The target was a YwqI/YxiC family protein from Rossellomorea marisflavi.

Target sequence: MTTEIKVAQSEVRQLLSKMKASANAITPAMPKEIGAGNELKVVTTLNELNDQLEQMLTSYKEMALHHEALSQKAVEEMEETDRELSFHTMPR

Starting binder sequence: SKSKKKIKELLEYDFYGVIILPISVKDFNKRFKKLLKELEEEDNEEAIEEVKNSIKRTIKETISLLKEIKRFKKEIKKVLKKL

The two are predicted to dock like this:
């Protein structure tokens, strides 16, 4: 494994971790039960809009985290392959 | 390499989520602002104001985070060229 390749693989892992942190920072949870016991149409509409936004953000967050995990696994496979080649090329 | 292509493909699959979600949030904000105008014509509770401000903050923070994710994906694509 060349030093330049090892550095590039480490850079990709670091960038994937930063992307994971940004995706984890997405906070879909919204205040609940606004005006509890209030049946005004405005309050009901606010709760419906909150639910829609929460659902959209939750779906995106889960997809982004899943794709980040698969990408990290692909980098790990790349590093394992390079390590095996290095062991077989060591002089005695 | 196969791993490099796999990573690049996974980054591209997120494309719809990054573009579509910000548009949907902006459409949500338009509907929310229309609702706020109706509230101004009637009595408002402080609890409603609190939720209004929370929704605005969440939308703003989410858009900022989506921009960061898009930037990191571009940087990853550049580093992958070295591999």
């Amino acid at each position: 494994m060349t030093t330049e390749i090892k550095v590039a693989q480490s850079e990709v892992r670091q960038l994937l971790s930063k992307m994971k942190a940004s995706a984890n920072a997405i906070t879909p949870a919204m205040p609940k039960e606004i005006g509890a016991g209030n049946e005004l149409k405005v309050v009901t509409t606010l709760n419906e809009l909150n639910d829609q936004l929460e659902q959209m953000l939750t779906s995106y967050k889960e997809m982004a985290l899943h794709h980040e995990a698969l990408s990290q696994k692909a980098v790990e496979e790349m590093e394992e392959t390079d390590r095996e080649l290095s062991f077989h090329t060591m002089p005695r | 390499s196969k791993s490099k292509k796999k990573i690049k493909e996974l980054l591209e699959y997120d494309f719809y989520g990054v573009i579509i979600l910000p548009i949907s949030v902006k459409d949500f904000n338009k509907r929310f602002k229309k609702l706020l105008k109706e509230l101004e014509e009637e009595d408002n509770e402080e609890a409603i104001e609190e939720v209004k401000n929370s929704i605005k903050r969440t939308i703003k923070e989410t858009i900022s985070l989506l921009k960061e994710i898009k930037r990191f994906k571009k940087e990853i694509k550049k580093v992958l060229k070295k591999l």

All structures and binding changes described here are a computer model's predictions, and none was measured.

The first variant changed the binder's I to L at position 55 and K to A at position 73, second-helix residues that lay against target N50 and M19, respectively. With these mutations, predicted affinity fell. The model could not place the variant reliably, so the cause was unclear, and the starting sequence remained the working design.

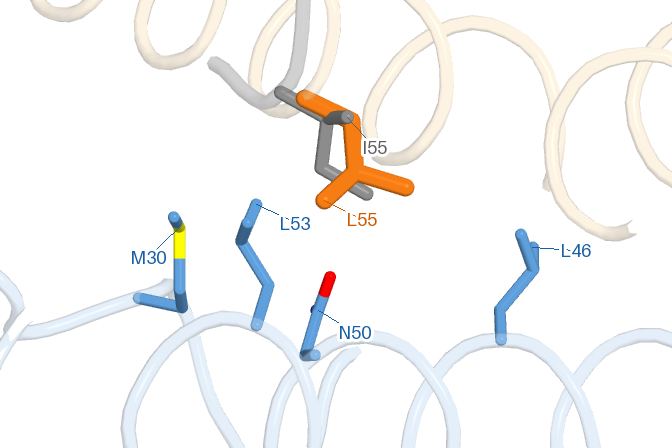
I to L at position 55 near target M30, L46, N50 and L53, with the old side chain gray, the new one orange and target residues blue. Dashes in these pictures mark polar contacts in a single prediction; some don't hold up in repeat predictions, and the text doesn't count them.

The next variant combined I to F at position 7 with T to M at position 58. Binder I7 had rested on target S71 and A74, and T58 on target M30. Against the working design, it lost heavily on predicted affinity. No dependable pose emerged, and either larger side chain may have crowded its site.

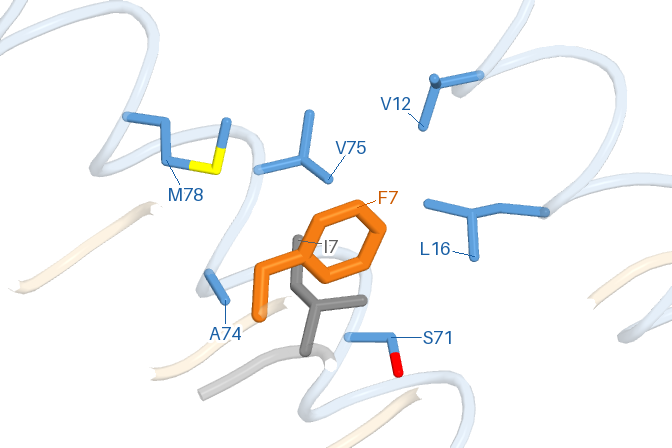
I to F at position 7, near target S71, A74, V75 and M78.

D to N at position 14 was paired with V to R at position 25. Binder D14 had grazed target Y60, M63, A64 and H67, while V25 had no consistent partner. In silico, the pair lowered affinity sharply. The binding arrangement became uncertain, and the sparse original contacts did not explain why.

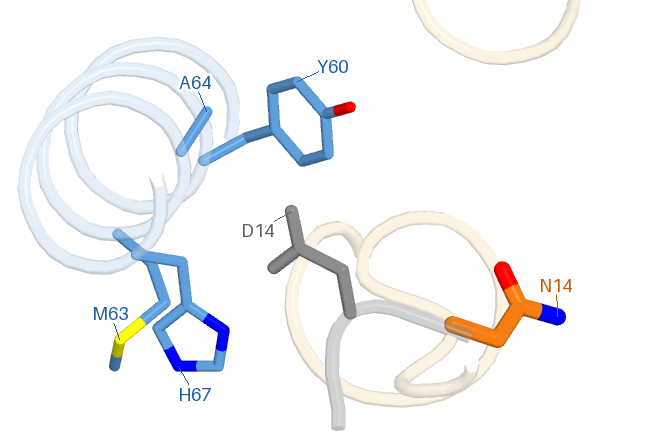
D to N at position 14, near target Y60, M63, A64 and H67.

Then came K to A at position 6 and L to W at position 66. Binder K6 had only brushed target A74, whereas L66 leaned on target Y60. The likely result was much worse binding. The model settled on no clear complex, perhaps because tryptophan's broad ring did not fit where leucine had.

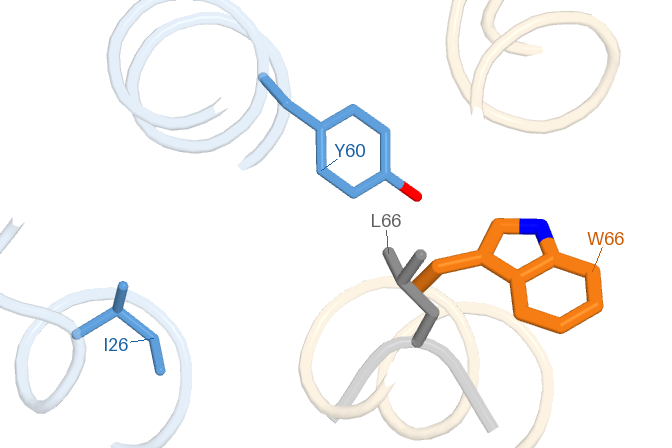
L to W at position 66, near target I26 and Y60.

Another variant joined I to T at position 7 with K to A at position 73, altering the residues that met target S71 and A74 and target M19, respectively. Given these mutations, the model expected diminished binding. The pose was unresolved. Threonine offers less nonpolar surface than isoleucine, but A73 had now appeared in two weaker variants and was equally suspect.

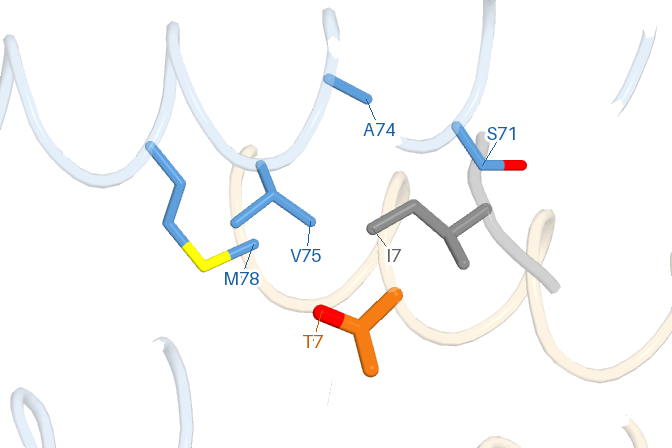
I to T at position 7, with the variant laid onto the earlier design's pose, near target S71, A74, V75 and M78.

K to I at position 4 accompanied V to W at position 51. Binder K4 had skimmed target M78, and V51 had touched target I34. So modified, the binder declined in predicted affinity. Its I4 settled against M78, and W51 kept I34, reached target L46 and hydrogen-bonded to target N50. However, binder S3 lost target A74, and L10 lost its packing with target H67 and S71. These losses along the first helix may have outweighed the gains.

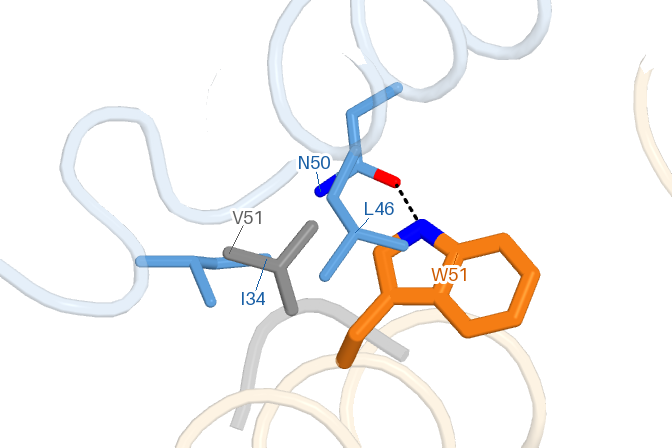
V to W at position 51, with the old binder laid onto the new pose, near target I34, L46 and N50.

The same positions beside target A74 and Y60 that had been tried earlier next received K to I at position 6 and L to R at position 66. This variant trailed the working design by a wide margin in predicted affinity. It had no trustworthy pose. Arginine and tryptophan both reach farther than leucine, so space at position 66 may have been limited, although position 6 had also changed each time.

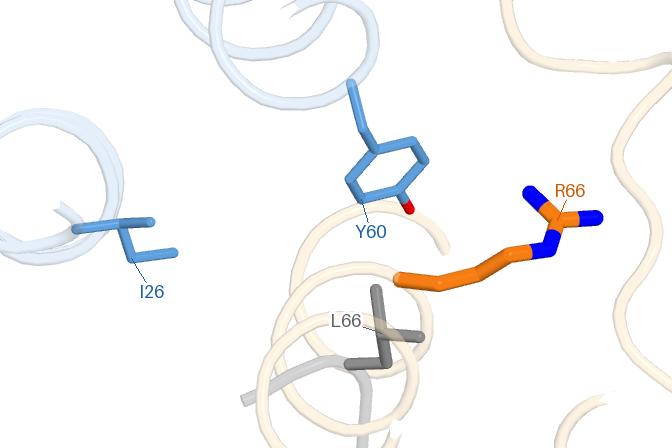
L to R at position 66, near target I26 and Y60.

V to S at position 51 was tested with I to F at position 69. Binder V51 had contacted target I34, and I69 had nestled among target M19, S22 and A23. By computation, affinity dropped steeply. The variant could not be positioned with confidence. Serine may have given up a useful nonpolar contact, or phenylalanine may have been too bulky.

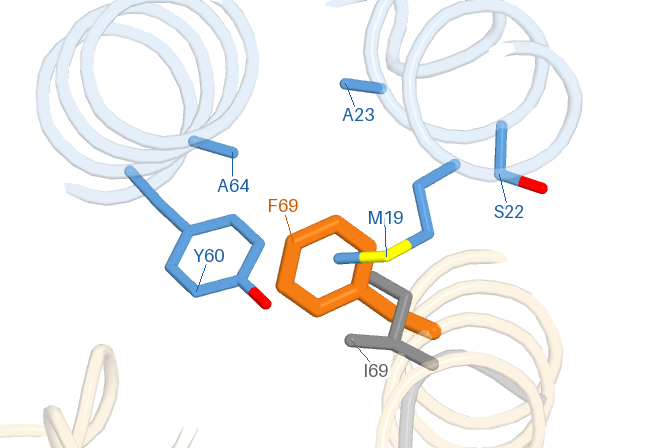
I to F at position 69, near target M19, S22, A23, Y60 and A64.

The following variant carried S to T at position 54 and E to I at position 68. Binder S54 had lain against target P31, and E68 had hydrogen-bonded to target S22. The prediction was much better binding, and this became the working design. T54 touched both P31 and I34 in a target loop, while I68 traded the hydrogen bond for contact with target A25 and I26. Both mutations added nonpolar surface opposite nonpolar residues, a plausible source of the gain, though neither was tested alone.

The pose also shifted. Binder D14 gained a backbone hydrogen bond to target Y60, and F28 and F32 reached target Q52 and L49, respectively. Binder L10, I55 and T58 lost their packing with target S71, N50 and M30, in that order.

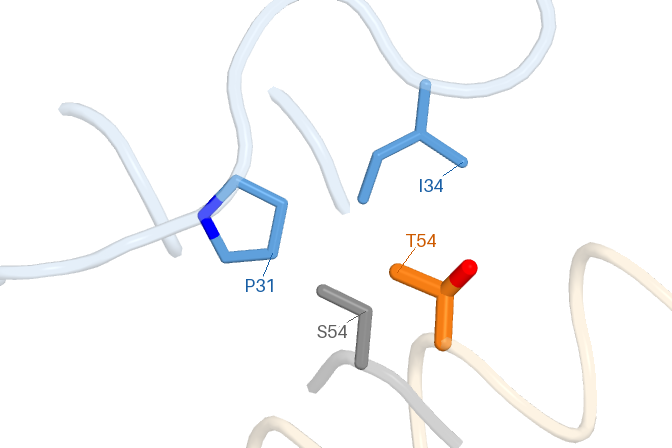
S to T at position 54, with the old binder laid onto the new pose, near target P31 and I34.

On this background came L to I at position 10 and L to K at position 35. Binder L10 had met target H67 and L70, with a backbone hydrogen bond to H67, and L35 had covered target V42, T45 and L46. The model expected greatly diminished binding and found no convincing pose. Burying lysine's charge against a largely nonpolar patch would be costly, and isoleucine's branching near the backbone may also have fitted poorly.

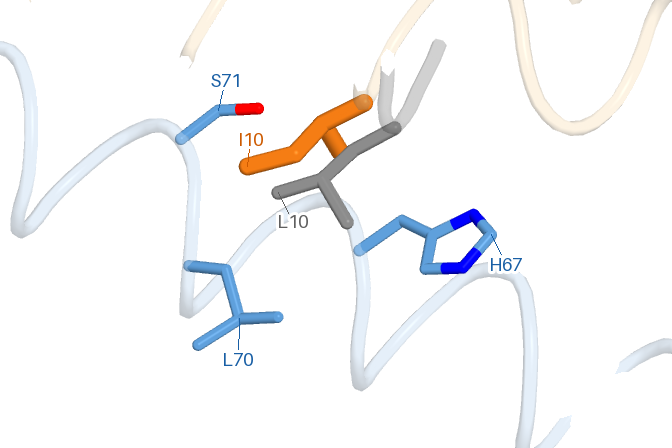
L to I at position 10, near target H67, L70 and S71.

F to W at position 28 was combined with E to G at position 61. Binder F28 had spanned target L49, Q52, L53 and M56, while E61 had just reached target A29 and M30. With this pair, predicted affinity fell a long way. W28 kept the same partners and G61 grazed target I26, but the pose moved and binder F32 lost target N50 and L53. The larger ring may have displaced its neighbor, and flexible glycine may have weakened the second helix.

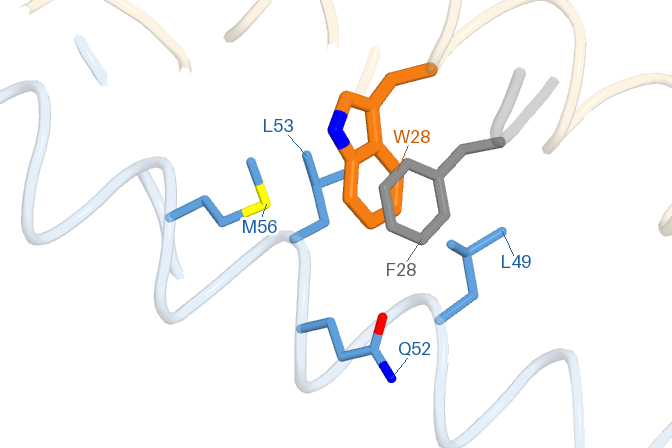
F to W at position 28, near target L49, Q52, L53 and M56.

Next were L to F at position 21 and F to V at position 72. Binder L21 had rested on target M56 and Y60, and in the shifted pose F72 bridged target M19, S22, A23, Y60 and A64. The variant lost badly to the working design on predicted affinity. Its placement was uncertain. Valine was probably too small to fill the ring's space, and F21 may have added crowding.

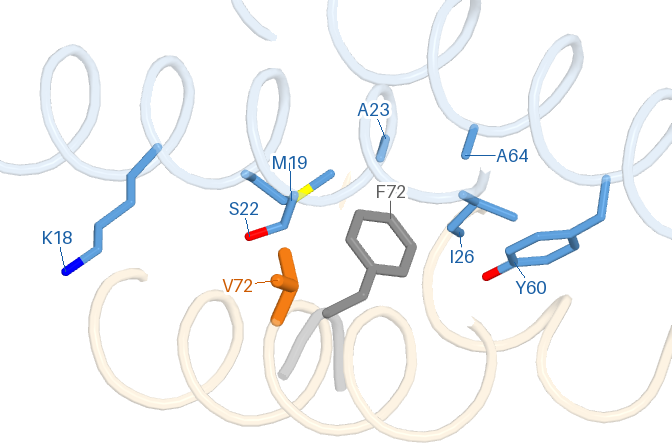
F to V at position 72, with the variant laid onto the earlier design's pose, near target M19, S22, A23, Y60 and A64.

L to M at position 11 went with D to T at position 14. Binder L11 had touched target M19. D14 had lain against target A64 and H67, hydrogen-bonding to H67 and, through a backbone bond, to Y60. In silico, these mutations raised affinity, and both entered the working design. M11 kept M19 and extended to target L16 and H67. T14 retained both hydrogen bonds and the contact with A64, while binder L65 lost target L57. Methionine's flexible reach may have filled the site better, and threonine may have supplied the polar bonding without the cost of burying a charge.

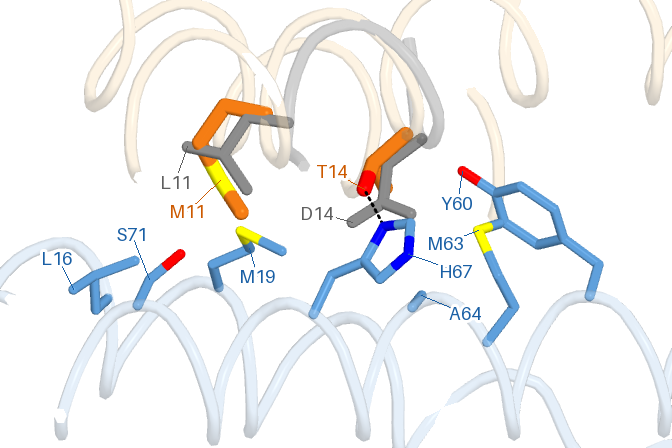
D to T at position 14 and L to M at position 11, near target L16, M19, Y60, A64 and H67.

A further variant made T to N at position 58 and E to T at position 75. Binder T58 by then only skirted target M30, P31 and N50, and E75 lay against target M19. The likely outcome was worse binding. N58 engaged M30 and hydrogen-bonded to N50, T75 added target K18, and binder L65 regained target L57. Yet binder L21 lost L57 and F32 lost N50, so the new contacts may merely have displaced better ones.

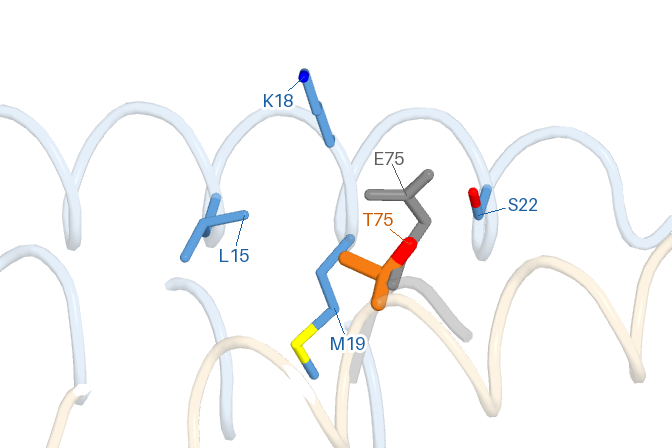
E to T at position 75, near target L15, K18, M19 and S22.

Y to S at position 13 was paired with I to Y at position 69. Binder Y13 had covered target M63 and H67, while I69 now made only glancing contact with target L57. Given this pair, the model expected far weaker binding. S13 scarcely reached its former partners, whereas Y69 met target I26, L57 and Y60. Despite some gains elsewhere, binder M11, V18 and L21 lost target H67, Y60 and L57, respectively. Removing one ring probably uncovered useful surface, and adding the other may have pushed the first helix away.

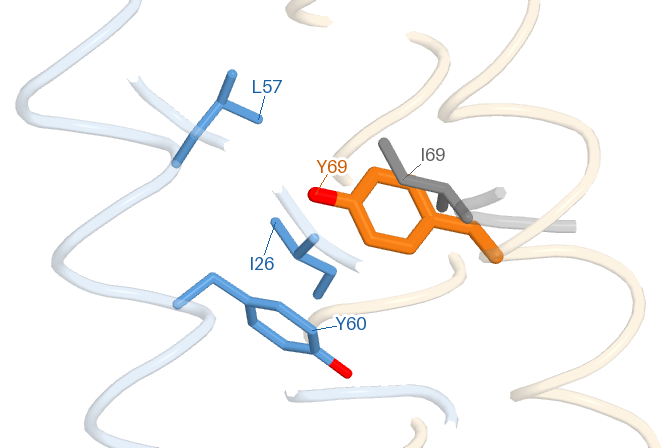
I to Y at position 69, near target I26, L57 and Y60.

Then L to S at position 21 was tested with V to I at position 79. Binder L21 had fitted against target M56, L57 and Y60, and V79 against target L15 and L16. Through these mutations, predicted affinity dropped markedly. S21 held no lasting contact, while I79 added target M19 and binder E75 lost it. The hydrophobic patch vacated by leucine was the likeliest cause.

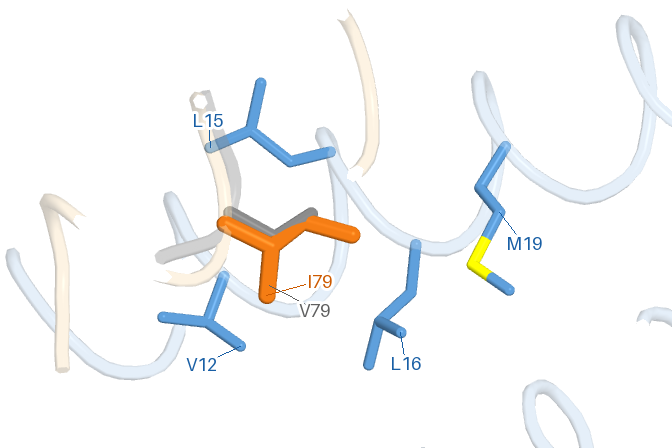
V to I at position 79, near target V12, L15, L16 and M19.

K to T at position 4 was combined with E to T at position 75, at residues that had brushed target M78 and rested on target M19, respectively. Against the working design, the variant lost on predicted affinity. T4 remained peripheral, T75 again added target K18, and binder I48 and L65 gained contacts, none of which explained the decline. Both variants containing T75 had fared worse, perhaps because threonine favors helices less than glutamate and removes a negative charge near K18.

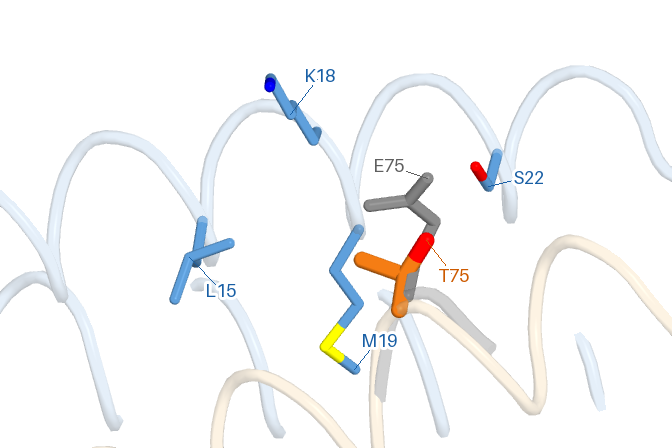
E to T at position 75, near target L15, K18, M19 and S22.

The best design overall carried L to M at position 11, D to T at position 14, S to T at position 54 and E to I at position 68. It was predicted to bind far better than the start, with a confidently modelled interface.

Final binder sequence: SKSKKKIKELMEYTFYGVIILPISVKDFNKRFKKLLKELEEEDNEEAIEEVKNTIKRTIKETISLLKIIKRFKKEIKKVLKKL

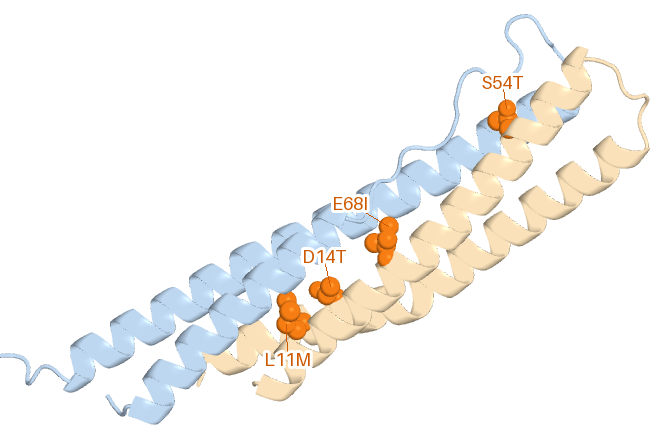
The whole final complex, with the target pale blue, the binder pale orange and side chains that differ from the start as orange spheres.

The predictions favored two binder helices presenting well-fitted, mostly nonpolar side chains. On the first, these were I7 against target S71 and A74, L10 and Y13 around target H67, flexible M11 reaching target L16 and M19, and L21, F28, F32 and L35 along the target stretch from V42 to Y60. Position 14 suited a small, neutral residue able to hydrogen-bond to H67. On the second helix, the model favored T54 beside target P31 and I34, an aliphatic residue at 68 against target A25 and I26, and an aromatic ring at 72 between target M19 and Y60. Binder E75 appeared worth keeping, and K82 formed a salt bridge with target E11.

Because mutations came in pairs, each single preference remained an inference. The predictions generally disfavored bulkier residues at positions 7, 21, 28, 51, 66 and 69, smaller ones at 13, 21 and 72, and a charge at 35. Added contacts did not by themselves improve predicted binding, especially when established ones along the first helix were lost.